# Fitting a helical minibinder to an Immunity protein 63 domain-containing protein

This site on the Immunity protein 63 domain-containing protein poses a mixed chemical problem. Aromatic and aliphatic side chains lie among charged ones, so a binder must cover greasy surface while giving nearby polar groups a partner or access to water.

Target sequence: MSKIVEAVNVMISNQDKIDSTYQGIYEPEVFFRYDKKHNWSILRNDAGDFYLHYYPAKYKVEDLASWPEEAWHEFRGMVSYNSKDLGTKEAKDSLRELYTVVKEKVFGMDDVLADIIKSDATW

Starting minibinder, 78 residues: NREELEEALRELIAAAQDIVDVAEEFEDALYEIFERGGSPEEVRRAISDYKMELYMARRYFYIALGYYLEVLEEFRRQ

This is the structural model for those sequences.
Amino acid sequence: MSKIVEAVNVMISNQDKIDSTYQGIYEPEVFFRYDKKHNWSILRNDAGDFYLHYYPAKYKVEDLASWPEEAWHEFRGMVSYNSKDLGTKEAKDSLRELYTVVKEKVFGMDDVLADIIKSDATW
Amino acid sequence: NREELEEALRELIAAAQDIVDVAEEFEDALYEIFERGGSPEEVRRAISDYKMELYMARRYFYIALGYYLEVLEEFRRQ
């Protein structure tokens, strides 16, 4: 298992540390911060392929998520991973799960689901 | 220095070529699907892949462009 897949699985297991999530300008791309210091984005296509990007700490994910295409000329230091190069079903499955986790947080689904569950049990 | 400028230029040219390569890979995929009588679903998947790869190739291009211009400005100030 590659180091990046291990890191992805750790982030899935520690979802409470995914503390800032933003919808990108390109709908299939979502941006997030992990543990208040690691800036990421993840995107997919309809065929189940993914890119995962890491960004230097000096950037804010809320800013990056709002950048129009040409603004990226100001950017330095992105590291990219893609599911085709990783080449395993395990890598694709981990990236798919991370994407789902982040996308649900963008829509605030944790709060929605918790509210529904709470409403069934008590007032 | 000149070596840094030349490397930045090579990276910019490579990024521009990647945009062309993405379009060519899409063209190849469409011809292959057409030749074997492939389904509309195969076409939709090829389009989805092309859109993602083009989006990323264009981001890399802008990053490379910005870097090259930065290095060029520094070189010309020498």
């Amino acid at each position: 298992m590659s180091k990046i897949v291990e890191a992805v699985n750790v982030m899935i297991s520690n979802q409470d540390k995914i503390d800032s999530t933003y919808q990108g300008i390109y709908e299939p791309e979502v941006f997030f911060r992990y543990d208040k210091k690691h800036n990421w984005s993840i995107l997919r296509n309809d065929a189940g392929d993914f890119y995962l990007h890491y960004y230097p700490a000096k950037y804010k994910v809320e800013d990056l998520a709002s950048w129009p295409e040409e603004a990226w000329h100001e950017f330095r230091g992105m590291v990219s991973y893609n599911s085709k190069d990783l080449g395993t079903k395990e890598a694709k499955d981990s990236l798919r799960e991370l994407y789902t986790v982040v996308k649900e947080k963008v829509f605030g689904m944790d709060d929605v689901l918790a509210d529904i569950i709470k409403s069934d049990a008590t007032w | 220095n000149r070596e840094e400028l030349e490397e930045a230029l090579r990276e910019l040219i490579a990024a521009a070529q990647d945009i062309v390569d993405v379009a060519e890979e899409f063209e190849d995929a469409l011809y292959e699907i057409f030749e074997r009588g492939g389904s509309p679903e195969e076409v939709r998947r090829a389009i989805s892949d092309y859109k993602m790869e083009l989006y990323m190739a264009r981001r890399y291009f802008y990053i490379a462009l910005g870097y090259y211009l930065e290095v060029l400005e520094e070189f010309r100030r020498q």

All structures and outcomes here are computed, with no binding measured. The binder meets the site through its second helix, and each mutant is made from the running best and compared with it. Residues belong to the binder unless marked as the target's.

## K51F

The takeaway for K51F is that predicted binding holds steady. Lysine only grazes target Y26, and phenylalanine does the same, apparently gaining no useful ring stacking. The starting design remains the running best.

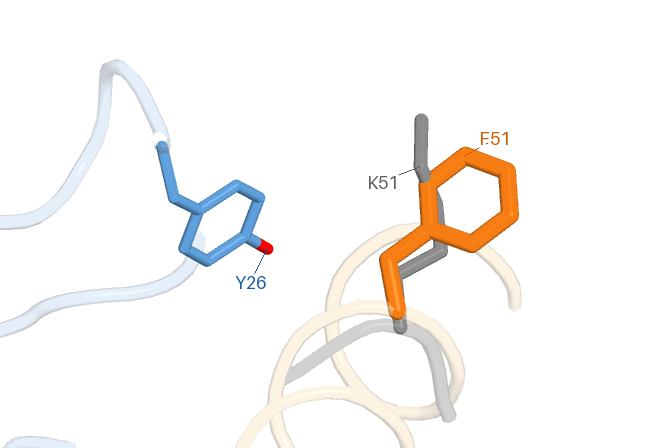
K51F beside target Y26, with the old side chain gray, the new one orange and the target blue. In every panel, a dashed line is a polar contact in that particular model; the text follows the consensus of the predictions, so the two can differ.

## R45E

Modelled with the target, the R45E mutant appears to bind more strongly. Arginine has no settled partner, whereas glutamate rests against target A47 in a loop. That contact may help, as may the charge reversal. R45E is carried forward.

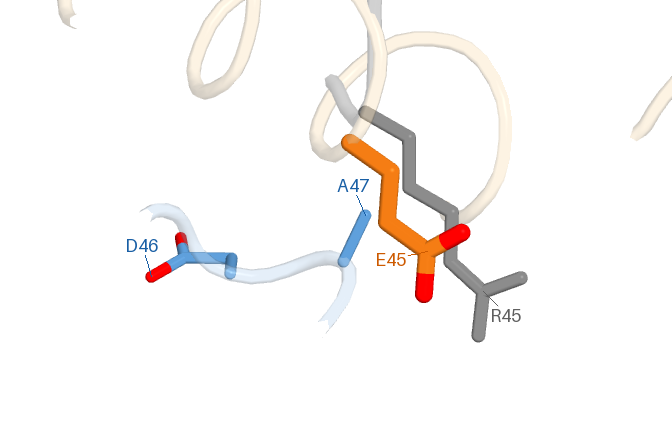
R45E near target D46 and A47.

## Y55F

Y55F, within the interface, is predicted to disfavor binding. The ring still lies against target Y26 and L43, but removing its hydroxyl removes the hydrogen bond to target E29, a plausible cost. R59 also loses touch with target M78. The mutant is set aside.

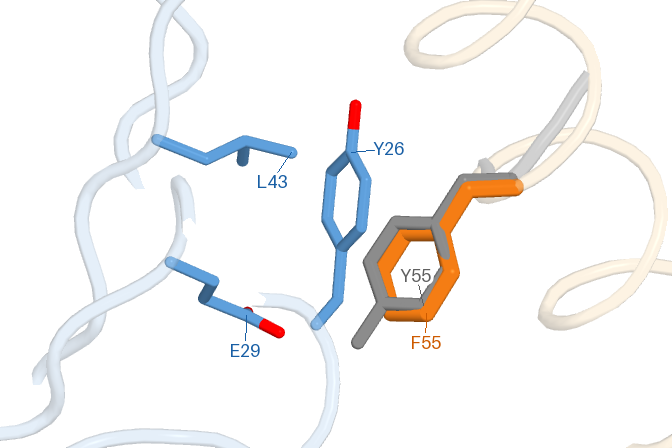
Y55F among target Y26, E29 and L43.

## K51L+R59K+Y60R+I63A

For K51L+R59K+Y60R+I63A, predicted binding deteriorates sharply, and the binder cannot be placed reliably. In the running best, R59 pairs with target E29 and hydrogen-bonds to target Y55, Y60 bonds to target S80, and I63 covers target W72 and F75. Disturbing this cluster probably matters, though no single replacement can be blamed.

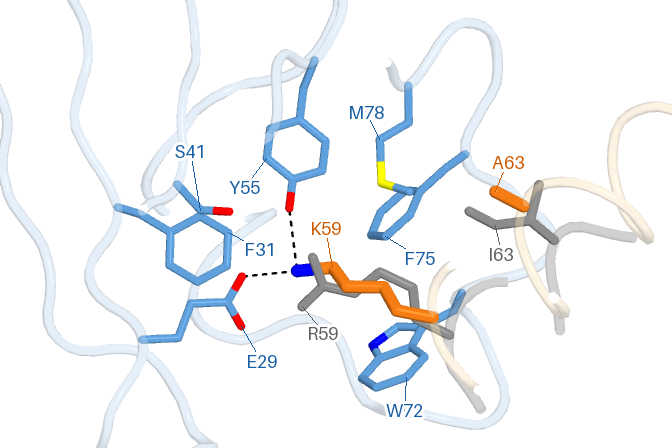
R59K and I63A with target E29, Y55, W72 and F75.

## S48R+R58S+G66H+Y67E

The S48R+R58S+G66H+Y67E mutant is modelled as a far weaker binder, with no trustworthy placement. Beforehand, S48 bonds to the backbone of target D46, R58 pairs with target E69, and G66 and Y67 meet target R76. Larger side chains at 48 and 66 may crowd these loops, while serine cannot keep the salt bridge.

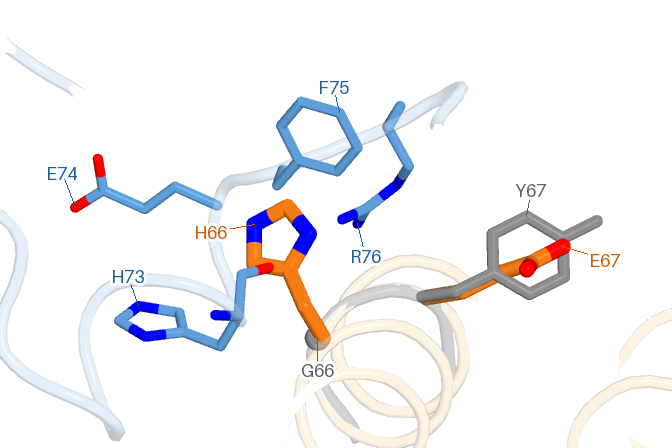
G66H and Y67E laid onto the earlier design's pose, near target H73, F75 and R76.

## Y62M+G66A

Y62M+G66A strongly disfavors binding in the prediction, leaving the complex uncertain. Y62 had spread its ring over target E69, E70 and W72, and the G66 backbone had bonded to target R76. Methionine may cover that surface poorly, or even a methyl group at 66 may be too bulky.

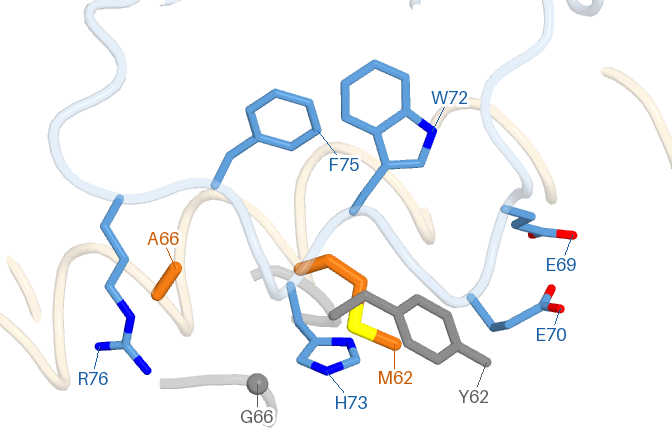
Y62M and G66A with target E69, E70, W72 and R76.

## M52V+Y55F

With M52V+Y55F, computed binding falls steeply. Methionine reaches across target L43, R44, N45, D49 and Y51, but the shorter valine keeps only target N45. F55 gives up the bond to target E29, and binder D49 loses its bond to target N45. Reduced packing likely adds to the cost of Y55F in this setting.

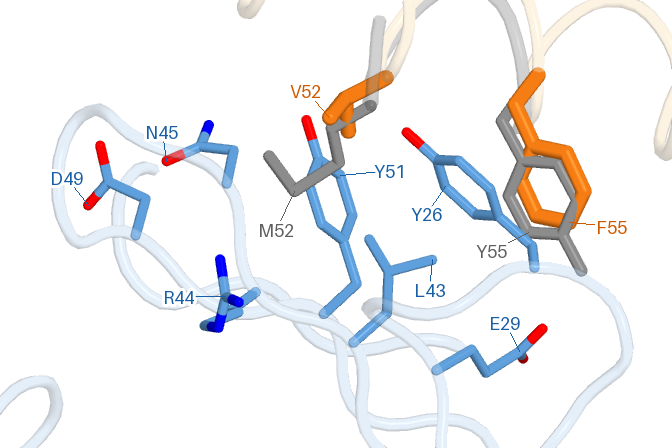
M52V and Y55F with target E29, L43, N45 and Y51.

## R59N+E70D

The modelled R59N+E70D mutant looks much weaker and has no dependable bound position. Both original residues form salt bridges, R59 with target E29 and E70 with target R76. Asparagine lacks the charge and aspartate has less reach, so both links may suffer.

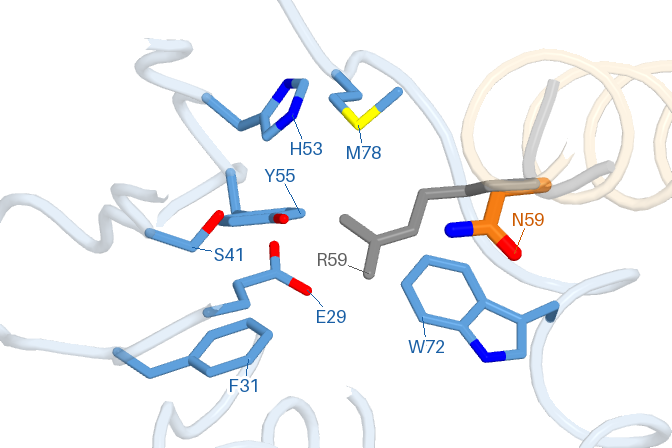
R59N with target E29, Y55, W72 and M78.

## Y31R+K51E+Y55F+M56L

Y31R+K51E+Y55F+M56L has a neutral predicted influence on binding. Position 31 stays off the interface, and 51 still skims target Y26. F55 loses target E29 and L56 loses target H53, while Y60 gains a hydrogen bond to that histidine. The new bond may help offset the losses. The running best still carries only R45E.

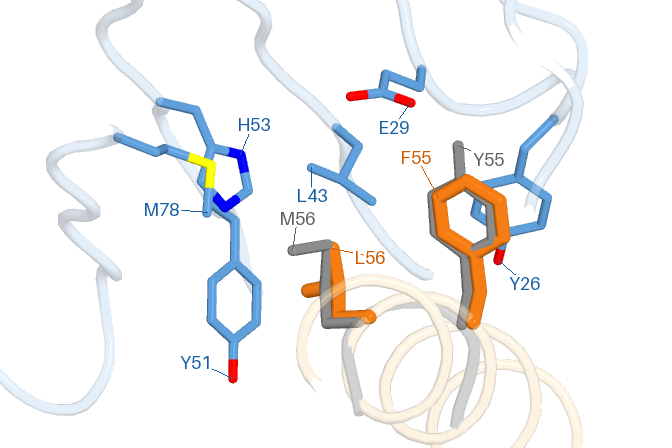
M56L and Y55F with target E29, L43, Y51 and H53.

## L30M+D49V

The takeaway for L30M+D49V is that predicted binding improves. Binder D49 bonds to target N45 and pairs with target K84, but sits near the like charge of target D49. Valine only brushes this area, so relief of repulsion may outweigh the lost bonds. Position 30 has no lasting target contact either way, though an indirect contribution is possible. Both replacements are kept.

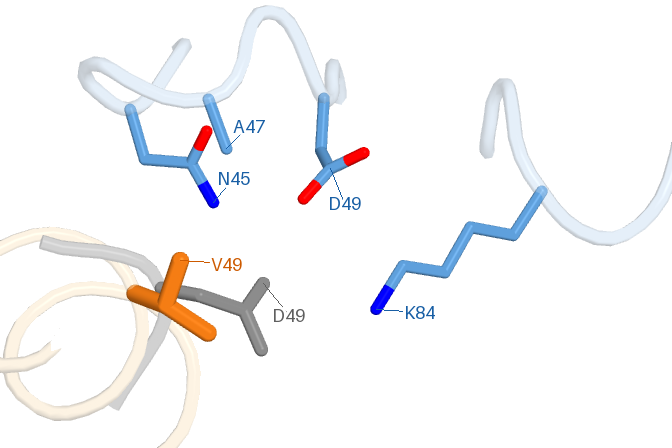
D49V near target N45, A47, D49 and K84.

## M52V+Y55F+Y62W+E70R

The M52V+Y55F+Y62W+E70R mutant is modelled as a stronger binder. Tryptophan keeps the packing of Y62 and adds a hydrogen bond to target E69. Position 70 trades its salt bridge with target R76 for a bond to the backbone of target H73, and Y67 settles against target R76.

V52 now touches target Y26, L43, N45 and Y51, while F55 keeps only target Y26 and R59 loses target Y55 and M78. Since M52V+Y55F fared badly earlier, its effect seems to depend on the surrounding residues. All four replacements enter the running best.

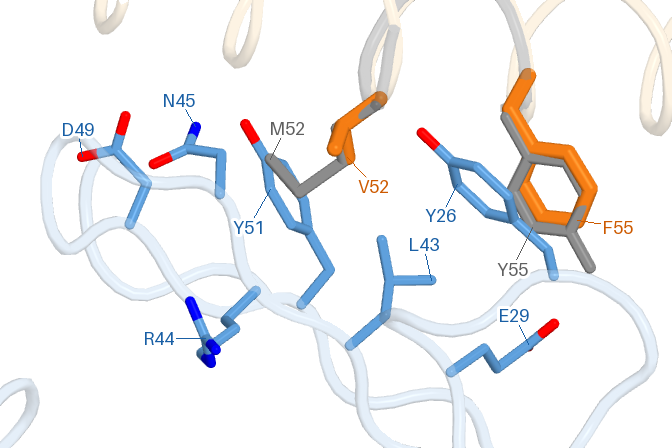
M52V and Y55F with target Y26, L43, N45 and Y51.

## K51L

K51L, at the interface edge, is expected to leave binding about the same. Leucine, like lysine, scarcely reaches target Y26, and a new contact between W62 and target H73 brings no evident benefit. K51 stays.

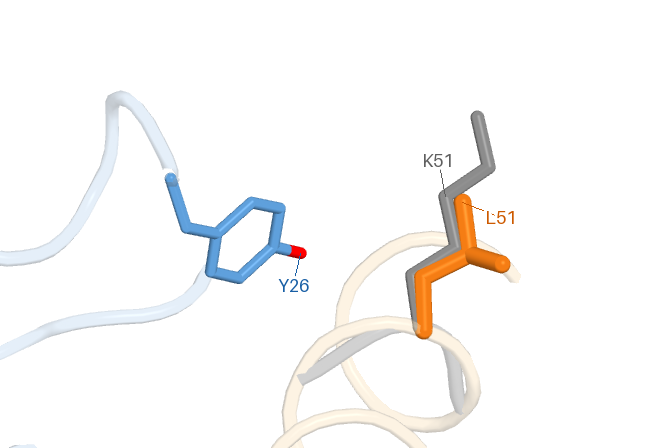
K51L beside target Y26.

## S48T+K51R+Y60R+R70E

For S48T+K51R+Y60R+R70E, predicted binding deteriorates greatly. T48 loses the bond to the backbone of target D46, and R60 abandons the tyrosine's contacts with target M78 and S80. E70 restores the salt bridge to target R76, and R51 gains a backbone hydrogen bond with target Y26, but the losses apparently dominate.

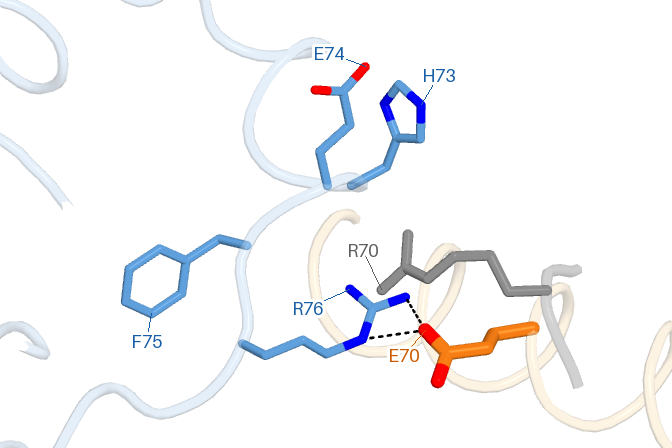
R70E with target H73, E74, F75 and R76.

## L69Q

In the modelled complex, the L69Q mutant seems no different as a binder. Neither side chain engages the target consistently, which may explain why a polar amide serves as well as leucine. L69 is retained.

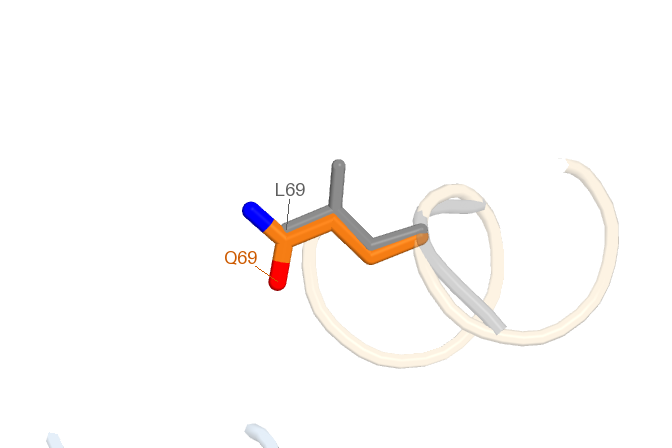
L69Q, with no target residue close enough to draw.

## M56L+R58S+R59Y+R70N

M56L+R58S+R59Y+R70N is predicted to disfavor binding heavily, and no reliable complex emerges. In the running best, M56 lies against target L43 and Y51, and R70 bonds to target H73. R58 and R59 pair with target E69 and E29, so removing their positive charges is a plausible cause.

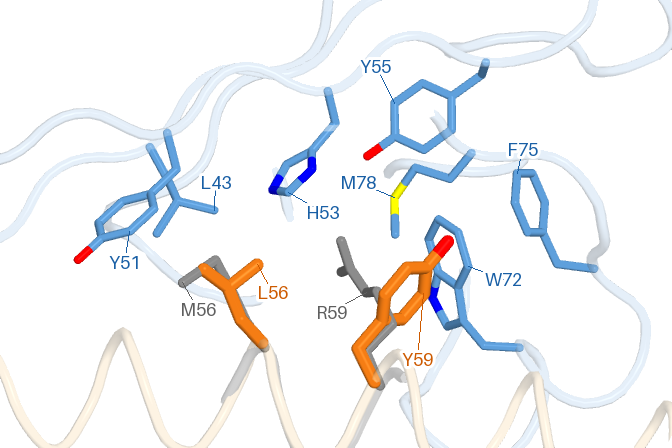
M56L and R59Y laid onto the earlier design's pose, near target L43, Y51 and W72.

## S48A+E53M+R59E+Y67G

With S48A+E53M+R59E+Y67G, computed binding drops sharply and the binder's position becomes uncertain. The new side chains cannot make the hydrogen bonds from S48 to target D46 or from E53 to target Y51, and glycine removes the ring beside target R76. Glutamate at 59 would probably also repel target E29.

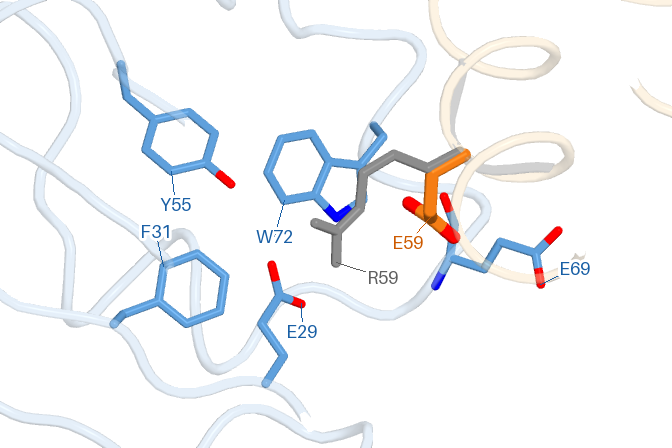
R59E laid onto the earlier design's pose, near target E29, E69 and W72.

## E45P

The E45P mutant is modelled as binding about equally well. Proline touches target A47 as glutamate does, suggesting that this contact needs no negative charge. E53 regains a salt bridge with target K84, without clear benefit. The running best is unchanged.

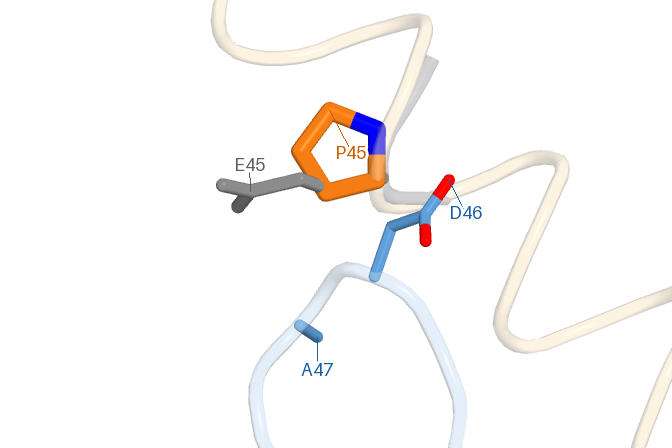
E45P near target D46 and A47.

## The resulting design

The overall best carries L30M+R45E+D49V+M52V+Y55F+Y62W+E70R. It is predicted to bind far better than the start, with a confidently modelled interface that includes a salt bridge from E11, on the first helix, to target R76.

Its sequence: NREELEEALRELIAAAQDIVDVAEEFEDAMYEIFERGGSPEEVREAISVYKVELFMARRYFWIALGYYLRVLEEFRRQ

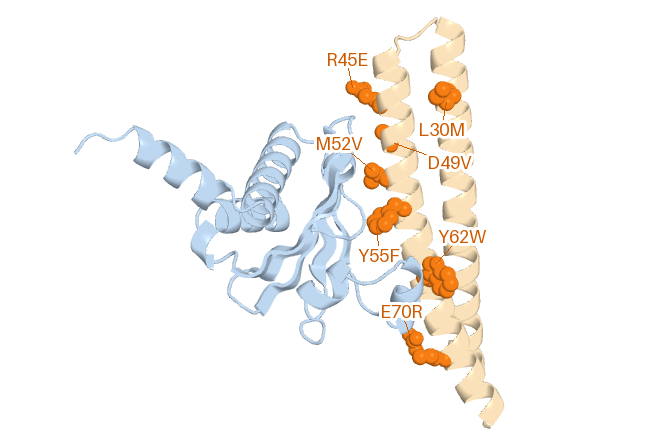
The whole complex, with the target pale blue, the binder pale orange and the changed side chains as orange spheres.

## What this target wants

The predictions favor a helix with a hydrophobic face. V52, F55 and M56 cover the patch around target Y26, L43 and Y51, while Y60, W62 and I63 cover target M78, W72 and F75. Aromatic side chains that can also hydrogen-bond appear to suit 60 and 62.

Among the polar positions, the predictions favor serine at 48 for the backbone of target D46, glutamate at 53 for target Y51, and arginines at 58 and 59 for target E69 and E29. A neutral residue at 49 seems preferable beside target D49, and glutamate or proline suits 45. Positions 51 and 69 tolerate the single replacements tried.

The predictions argue against replacing S48, R58, R59 or Y60, or enlarging G66, although that evidence comes entirely from combined mutants. Y55F, alone or with M52V, also lowers predicted binding, yet both replacements belong to the best design alongside V49, W62 and R70, so they are best judged together with their neighbors.